The target was an HTH arsR-type domain-containing protein, a member of a family of helix-turn-helix DNA-binding proteins.

Target sequence: MTTATPAAGSRDLPHPVREDIRLEAVLHALSDPMRLQIVRELAAERTELTCSQFVLPVTKSTSTHHFRVLREAGVIRQCYRGTAKMNGLRRDDLDDLFPGLLDALLAAAARQAARLGG

Starting nanobody (VHH) sequence: QLQLQESGPGLVKPSETLSLTCTVSGGSVDNELYVWGWIRQPPGKGLEWIGHINFMGNSRYNPSLENRVTISVDTSKNQFSLKLSSVTAADTAVYYCARQRWLGTLASFLSGGYRGQGTLVTVSS

The predicted pose of the binder on its target:
């Protein structure tokens, strides 16, 4: 399956369609501490955030790479609202394809952060 | 031993800018493991998270305040700061600077982490 076709009249960022999202790609995308934290923050806010609203201990170019990895795996959706690039969690897609997975991962990440002094 | 010390004027006039500095000793603001933040407690009310910043200058603010708040870091002085513009009497509070690990959540700023002794800022004409 190909990536989604660009919408007319908007800037386009490639995203997999729901049926092309693969479990192993999602797990790989979430196996990095930066990307796991991005997802934790998106889940906690239950809204879209700009890239600059994430306070990660990496350079801007490195954080841009992490957002791309999450987008291409189908974990997040990036879209433009005017000039701002917004990031949102593809929760409905992930919950439909992999029931319970996201909630279990988020719960485990919260327990780990508490244990490691996060 | 890490210490965080708030400094700045205790009295600010309405419509002006509240400006505070946190001086860090026994540790470094240039530490990738931590974020550095501001919280406040209005009289008789609970703690409210204002925002935080990391060593690289990436910041996040409470949405209710984000159009009036700026947090900055100065690694050469081992300090970080708060500016809150256009203050009103509702901004009267005890202001605390705080440290949290970058893996923490917003709730952990309010319930845990390391914070200073606090400084009262009164907004009054």
């Amino acid at each position: 399956m190909t990536t989604a076709t660009p919408a007319a009249g908007s800037r386009d960022l490639p995203h997999p369609v729901r049926e092309d999202i693969r479990l192993e790609a999602v797990l790989h995308a979430l196996s990095d501490p930066m990307r796991l934290q991005i997802v934790r923050e998106l889940a906690a806010e239950r809204t879209e955030l700009t890239c600059s609203q994430f306070v990660l201990p990496v350079t801007k170019s490195t954080s841009t790479h992490h957002f791309r990895v999450l987008r291409e795996a189908g974990v997040i959706r990036q879209c433009y609202r005017g000039t701002a690039k917004m990031n949102g969690l593809r929760r409905d897609d992930l919950d439909d394809l992999f029931p319970g997975l996201l909630d279990a991962l988020l719960a485990a990440a919260a327990r780990q952060a508490a244990r490691l002094g996060g | 031993q890490l210490q965080l010390q708030e400094s700045g004027p205790g009295l600010v006039k309405p419509s002006e800018t509240l400006s505070l500095t946190c001086t860090v000793s026994g540790g470094s603001v240039d530490n990738e493991l931590y974020v550095w933040g501001w919280i406040r407690q209005p009289p008789g009310k609970g703690l409210e998270w204002i925002g935080h910043i990391n060593f690289m200058g990436n910041s996040r603010y409470n949405p209710s305040l984000e159009n009036r708040v700026t947090i900055s870091v100065d690694t050469s002085k081992n300090q970080f700061s708060l500016k809150l513009s256009s203050v009103t009497a509702a901004d009267t509070a005890v202001y605390y600077c705080a440290r949290q690990r970058w893996l923490g959540t917003l709730a952990s700023f309010l319930s845990g982490g390391y914070r200073g002794q606090g400084t009262l800022v009164t907004v009054s004409s």

The site on the target combined a helical surface from Pro33 to Glu45, a short helix and loop from Ser52 to Thr59, and the C-terminal stretch from Ala113 to Gly118. The nanobody approached it through its CDR2 and CDR3 loops. Residues are numbered sequentially along each chain.

All structures were predicted, and every outcome reflects a score computed from them rather than a measurement. Each design was made from, and compared with, the best so far, called the reference.

## Design 1: Met56→Leu

In the starting nanobody, CDR2 Met56 lay against target Pro57, Val58 and Thr59. With Met56→Leu, predicted affinity rose sharply, and this design became the reference. The leucine retained only the contact with target Val58, so the gain may reflect a less flexible side chain that cost less to hold in place.

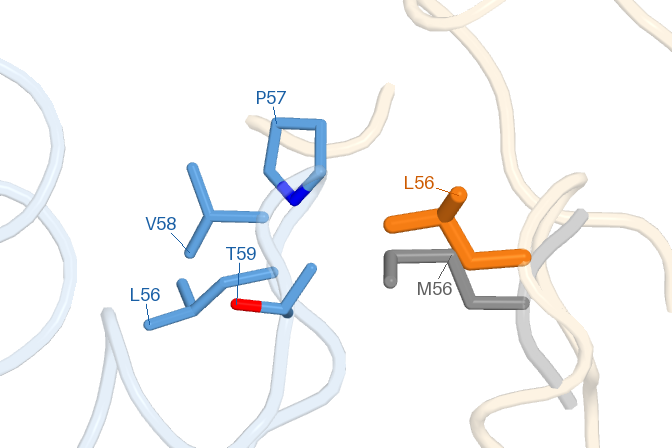
Met56→Leu beside target Pro57, Val58 and Thr59, with the old side chain gray, the new one orange and target residues blue. Here and below, any dashes link polar atoms that lie close in one sampled model; the text counts only contacts that most of the models share.

## Design 2: Trp102→Phe, Leu103→Pro

Both substitutions lay in CDR3. Trp102 contacted target Pro33, Met34, Gln37, Leu56 and Pro57, while Leu103 touched target Ala113 and hydrogen-bonded through its backbone to target Gln37 and Arg40. The design scored far below the reference and was set aside. No reliable complex was predicted. Phenylalanine covers less surface and proline constrains the backbone, so either could have been responsible.

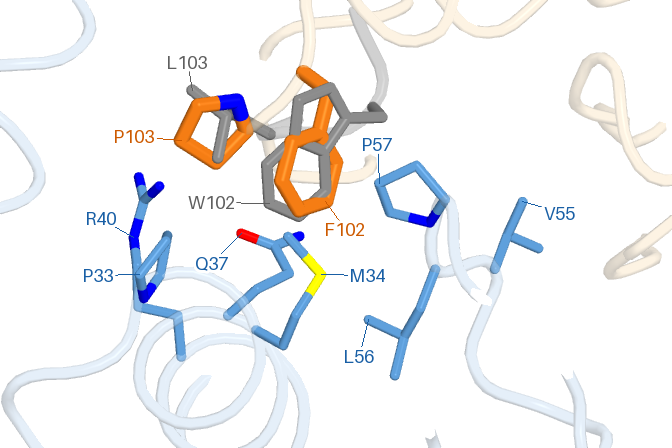
Trp102→Phe and Leu103→Pro with target Met34, Gln37, Arg40 and Pro57.

## Design 3: Asn54→Asp, Arg60→Asn

In CDR2, Asn54 rested on target Val55 and hydrogen-bonded to the backbone of target Leu56. Binder Arg60 formed a salt bridge with target Glu45 and touched target Gln53. Replacing both was predicted to weaken binding greatly, and the reference stood. The nanobody's placement became uncertain, perhaps because aspartate lacks the amide's hydrogen-bond donor and asparagine cannot form a salt bridge.

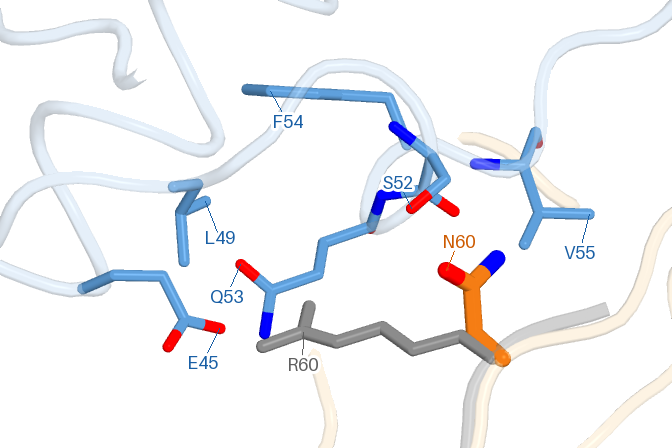
Arg60→Asn, laid onto the reference pose, near target Glu45 and Gln53.

## Design 4: His52→Arg, Leu56→Val

Binder His52 and Leu56, both in CDR2, contacted target Val55 and Val58, respectively. The double substitution was far inferior by the score and was dropped. It gave no dependable pose, though a long, charged arginine and a shortened aliphatic side chain might each fit these valines poorly.

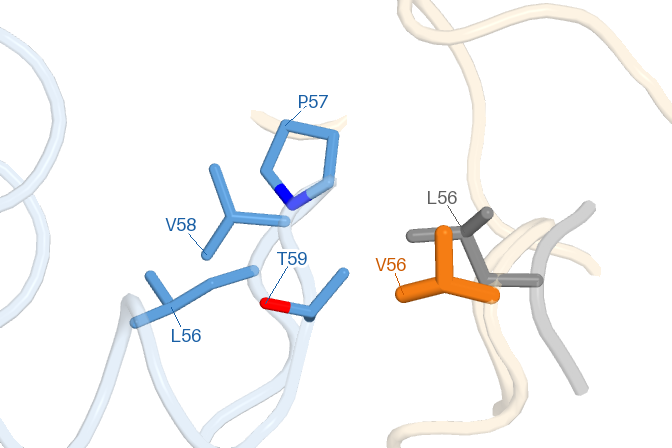
Binder Leu56→Val beside target Pro57, Val58 and Thr59.

## Design 5: Glu32→Ser, Arg101→His

Glu32 in CDR1 only grazed target Pro57, whereas Arg101 in CDR3 lay on target Gly117 and hydrogen-bonded to the backbone of target Ala113. Predicted affinity increased greatly, and both substitutions were carried forward. Ser32 remained peripheral. His101 kept the glycine contact without the hydrogen bond, and binder Leu103 now reached target Leu116. The compact ring may have let CDR3 settle against the target's C-terminus, although this design did not separate the two substitutions.

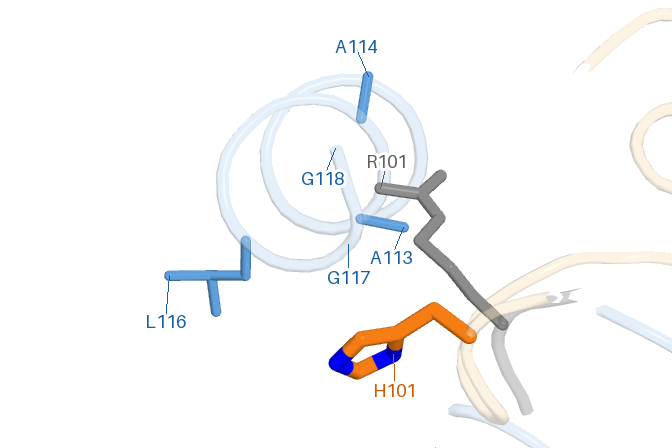
Arg101→His with target Ala113, Leu116, Gly117 and Gly118.

## Design 6: Asn54→Phe

This substitution replaced the CDR2 amide that engaged target Val55 and the backbone of target Leu56. Predicted affinity fell steeply, so asparagine was retained. The variant could not be placed with confidence. A bulky ring unable to hydrogen-bond was probably a poor partner for exposed backbone.

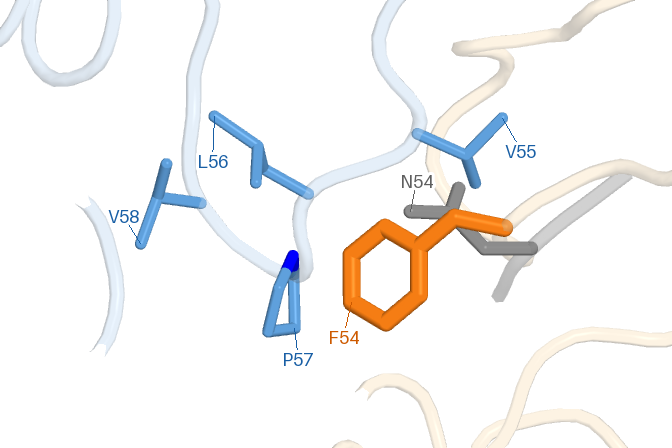
Asn54→Phe beside target Val55, Leu56 and Pro57.

## Design 7: Asn58→Lys, Gln100→Gly

Asn58 in CDR2 brushed target Val55, Leu56 and Val58, and Gln100 in CDR3 had no consistent partner. The design scored well below the reference and was discarded. Lys58 made only light contacts, now including target Phe54, and Gly100 made no stable ones. Binder Leu103 lost its backbone hydrogen bond to target Gln37. Glycine may have loosened CDR3, but the contacts did not clearly explain so large a fall.

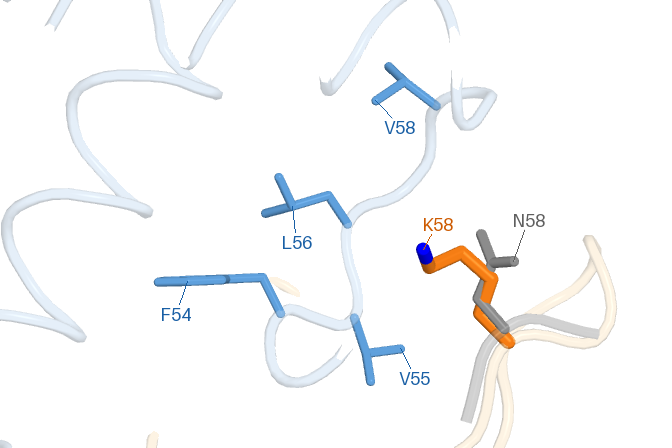
Asn58→Lys near target Phe54, Val55, Leu56 and Val58.

## Design 8: Val35→Ile, Arg60→Asn, Leu103→Tyr

Val35 in CDR1 lightly touched target Val55, binder Arg60 paired with target Glu45, and binder Leu103 sat against target Ala113 and Leu116. Predicted affinity decreased sharply, leaving the reference unchanged. No trustworthy pose emerged. Loss of the salt bridge and crowding by tyrosine were both plausible causes.

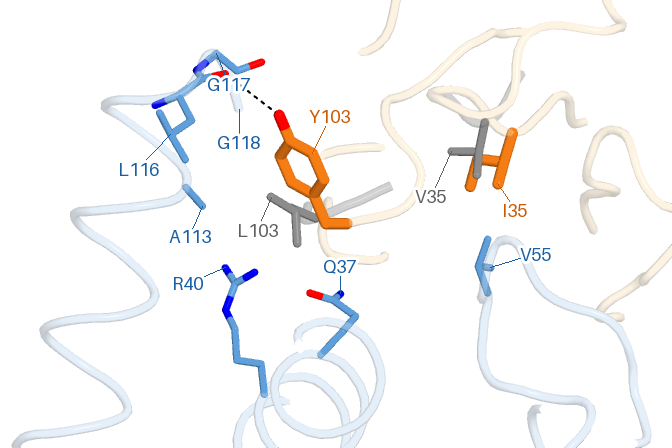
Leu103→Tyr and Val35→Ile with target Arg40, Val55, Ala113 and Leu116.

## Design 9: Val35→Tyr, Asn58→Leu, His101→Leu

Binder Val35 and Asn58 both skimmed target Val55, while His101 rested on target Gly117. Together, the substitutions were predicted to weaken binding severely, and none was kept. Without a reliable structure the cause remained unclear, although tyrosine may have been too large for position 35.

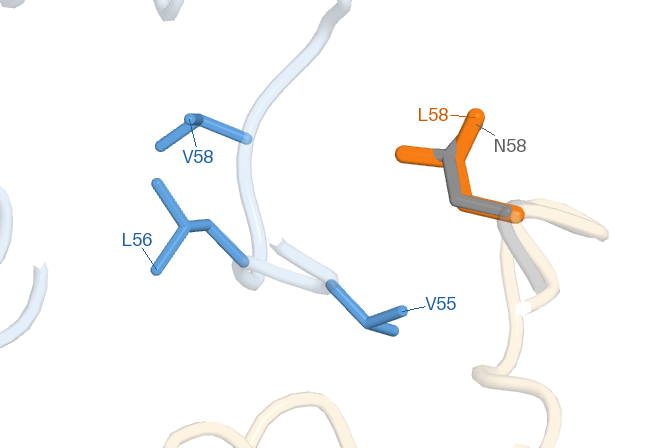
Asn58→Leu, superimposed on the reference pose, near target Val55, Leu56 and Val58.

## Design 10: Ser59→Thr, Trp102→Pro

Ser59 in CDR2 made marginal contact with target Ser52 and Val55, whereas binder Trp102 bridged the target's helix and loop. By the score this design was far inferior, and it was not pursued. Its binding mode was unresolved. Removal of the indole seemed a likelier cause than the conservative threonine substitution.

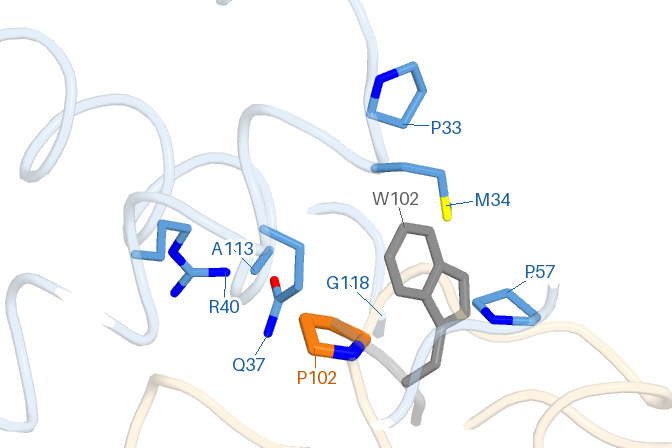
Trp102→Pro with target Pro33, Met34, Gln37 and Pro57.

## Design 11: Ser32→Arg, Phe55→Tyr, Gln100→Arg

Binder Ser32 grazed target Pro57, Phe55 in CDR2 lay against the same proline, and Gln100 lacked a steady contact. The design scored above the reference and replaced it. Arg32 now packed against target Pro57, and Tyr55 added a hydrogen bond to that residue's backbone. Arg100 lightly touched target Glu41 and Val55. A fuller grip on the proline may have outweighed the loss of the bond between binder Leu103 and target Gln37, but no single substitution could be credited.

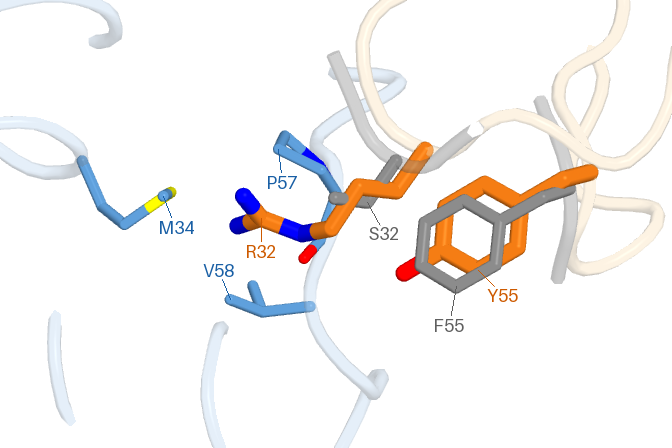
Phe55→Tyr and Ser32→Arg with target Met34, Pro57 and Val58.

## Design 12: Arg32→Gly, Trp102→Phe, Ser108→Arg

Binder Arg32 and Trp102 both contacted target Pro57, the latter also spanning to the helix, and Ser108 in CDR3 brushed target Gly118. Predicted affinity fell markedly, and the reference was kept. Phe102 no longer packed against target Pro33, Gln37 or Leu56, Gly32 scarcely reached the proline, and binder Tyr55 lost its hydrogen bond. New contacts from Arg108 to target Gly118 and from binder Leu56 to target Pro57 apparently could not compensate.

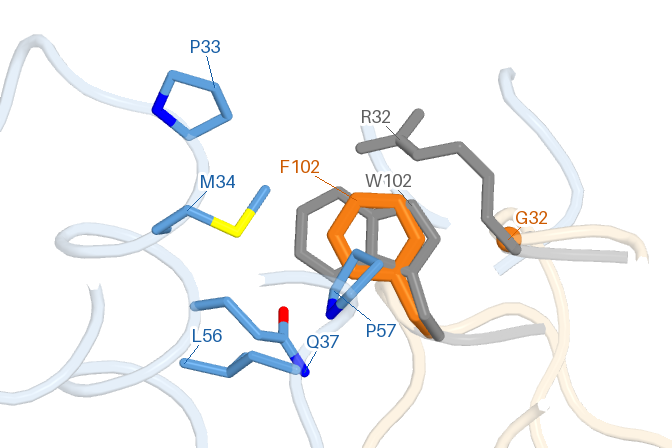
Trp102→Phe and Arg32→Gly near target Pro33, Met34, Gln37 and Pro57.

## Design 13: Arg32→Ser, Asn54→Pro, Tyr55→Phe

All three original residues held the target's Val55–Pro57 segment, with Asn54 and Tyr55 bonding to its backbone. The variant scored far below the reference and was dropped. Both hydrogen bonds disappeared, and packing at all three positions faded. Binder Val35 and Arg100 instead met target Val55, and binder Asn58 met target Ser52, suggesting a shifted, less favorable fit.

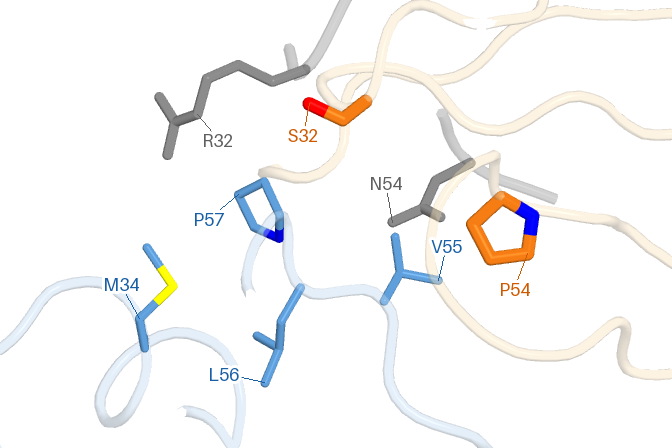
Asn54→Pro and Arg32→Ser beside target Val55, Leu56 and Pro57.

## Design 14: Asn54→Trp, Leu103→Ser

Binder Asn54 bonded to the target loop, and Leu103 covered target Ala113 and Leu116. A large decrease in predicted affinity followed, so neither substitution was adopted. Trp54 touched target Val55 and Pro57 without the hydrogen bond. Binder His52 and Tyr55 lost their contacts, although binder Leu33, Val35 and Asn58 gained some. Ser103 kept the backbone bond to target Arg40 but lost the hydrophobic packing. Disruption in either region could have contributed.

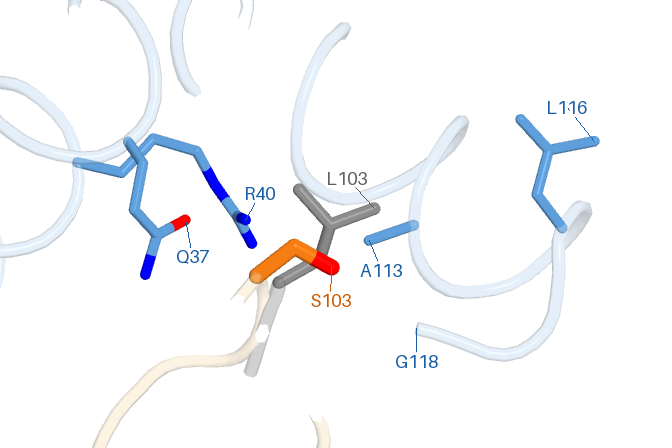
Leu103→Ser with target Arg40, Ala113 and Leu116.

## Design 15: His101→Arg

His101 in CDR3 lay against target Gly117 and Gly118. Restoring arginine was predicted to weaken binding greatly, and histidine stayed. Arg101 contacted only target Gly117, and binder Leu103 lost target Leu116. This mirrored design 5 and supported the inference that histidine helped the nearby leucine to pack.

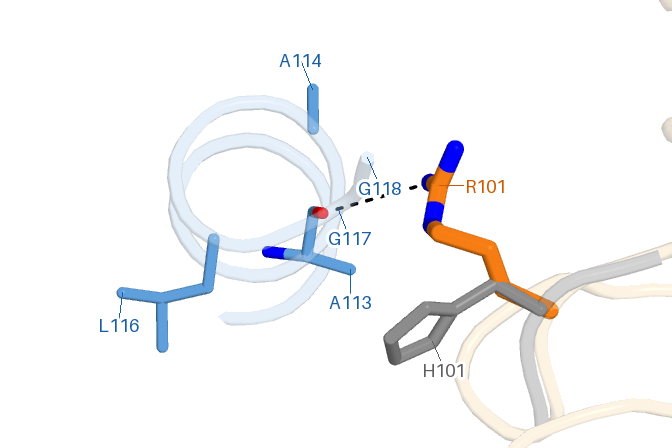
His101→Arg near target Leu116, Gly117 and Gly118.

## Interface preferences

Design 11 was the best overall, far superior to the start by the score, with a confidently predicted interface. It carried Glu32→Arg, Phe55→Tyr, Met56→Leu, Gln100→Arg and Arg101→His.

Final sequence: QLQLQESGPGLVKPSETLSLTCTVSGGSVDNRLYVWGWIRQPPGKGLEWIGHINYLGNSRYNPSLENRVTISVDTSKNQFSLKLSSVTAADTAVYYCARRHWLGTLASFLSGGYRGQGTLVTVSS

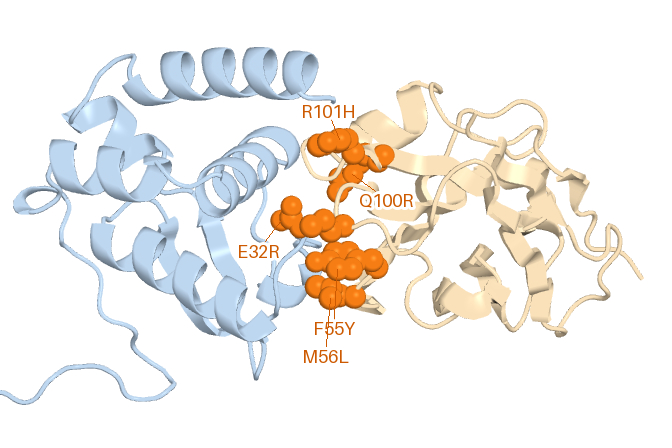
The final complex, with the target pale blue, the binder pale orange and side chains differing from the start as orange spheres.

Along the target's Val55–Val58 loop, the predictions favored packing combined with hydrogen bonds to the backbone. On the binder, this meant a small amide at position 54 and leucine rather than methionine at 56. Histidine at 52, tyrosine at 55, arginine at 32 and an arginine at 60 facing target Glu45 were supported only by combined substitutions.

In CDR3, the predictions favored histidine over arginine at 101, against the target's terminal glycines. Combined substitutions also pointed to a broad tryptophan ring at 102, between the target's helix and loop, and an aliphatic leucine at 103, with the backbone of binder residues 102–104 bonding to target Gln37 and Arg40. The predictions argued against aromatic residues at 54, smaller side chains at 102, proline at hydrogen-bonding positions, and trading these central contacts for peripheral ones.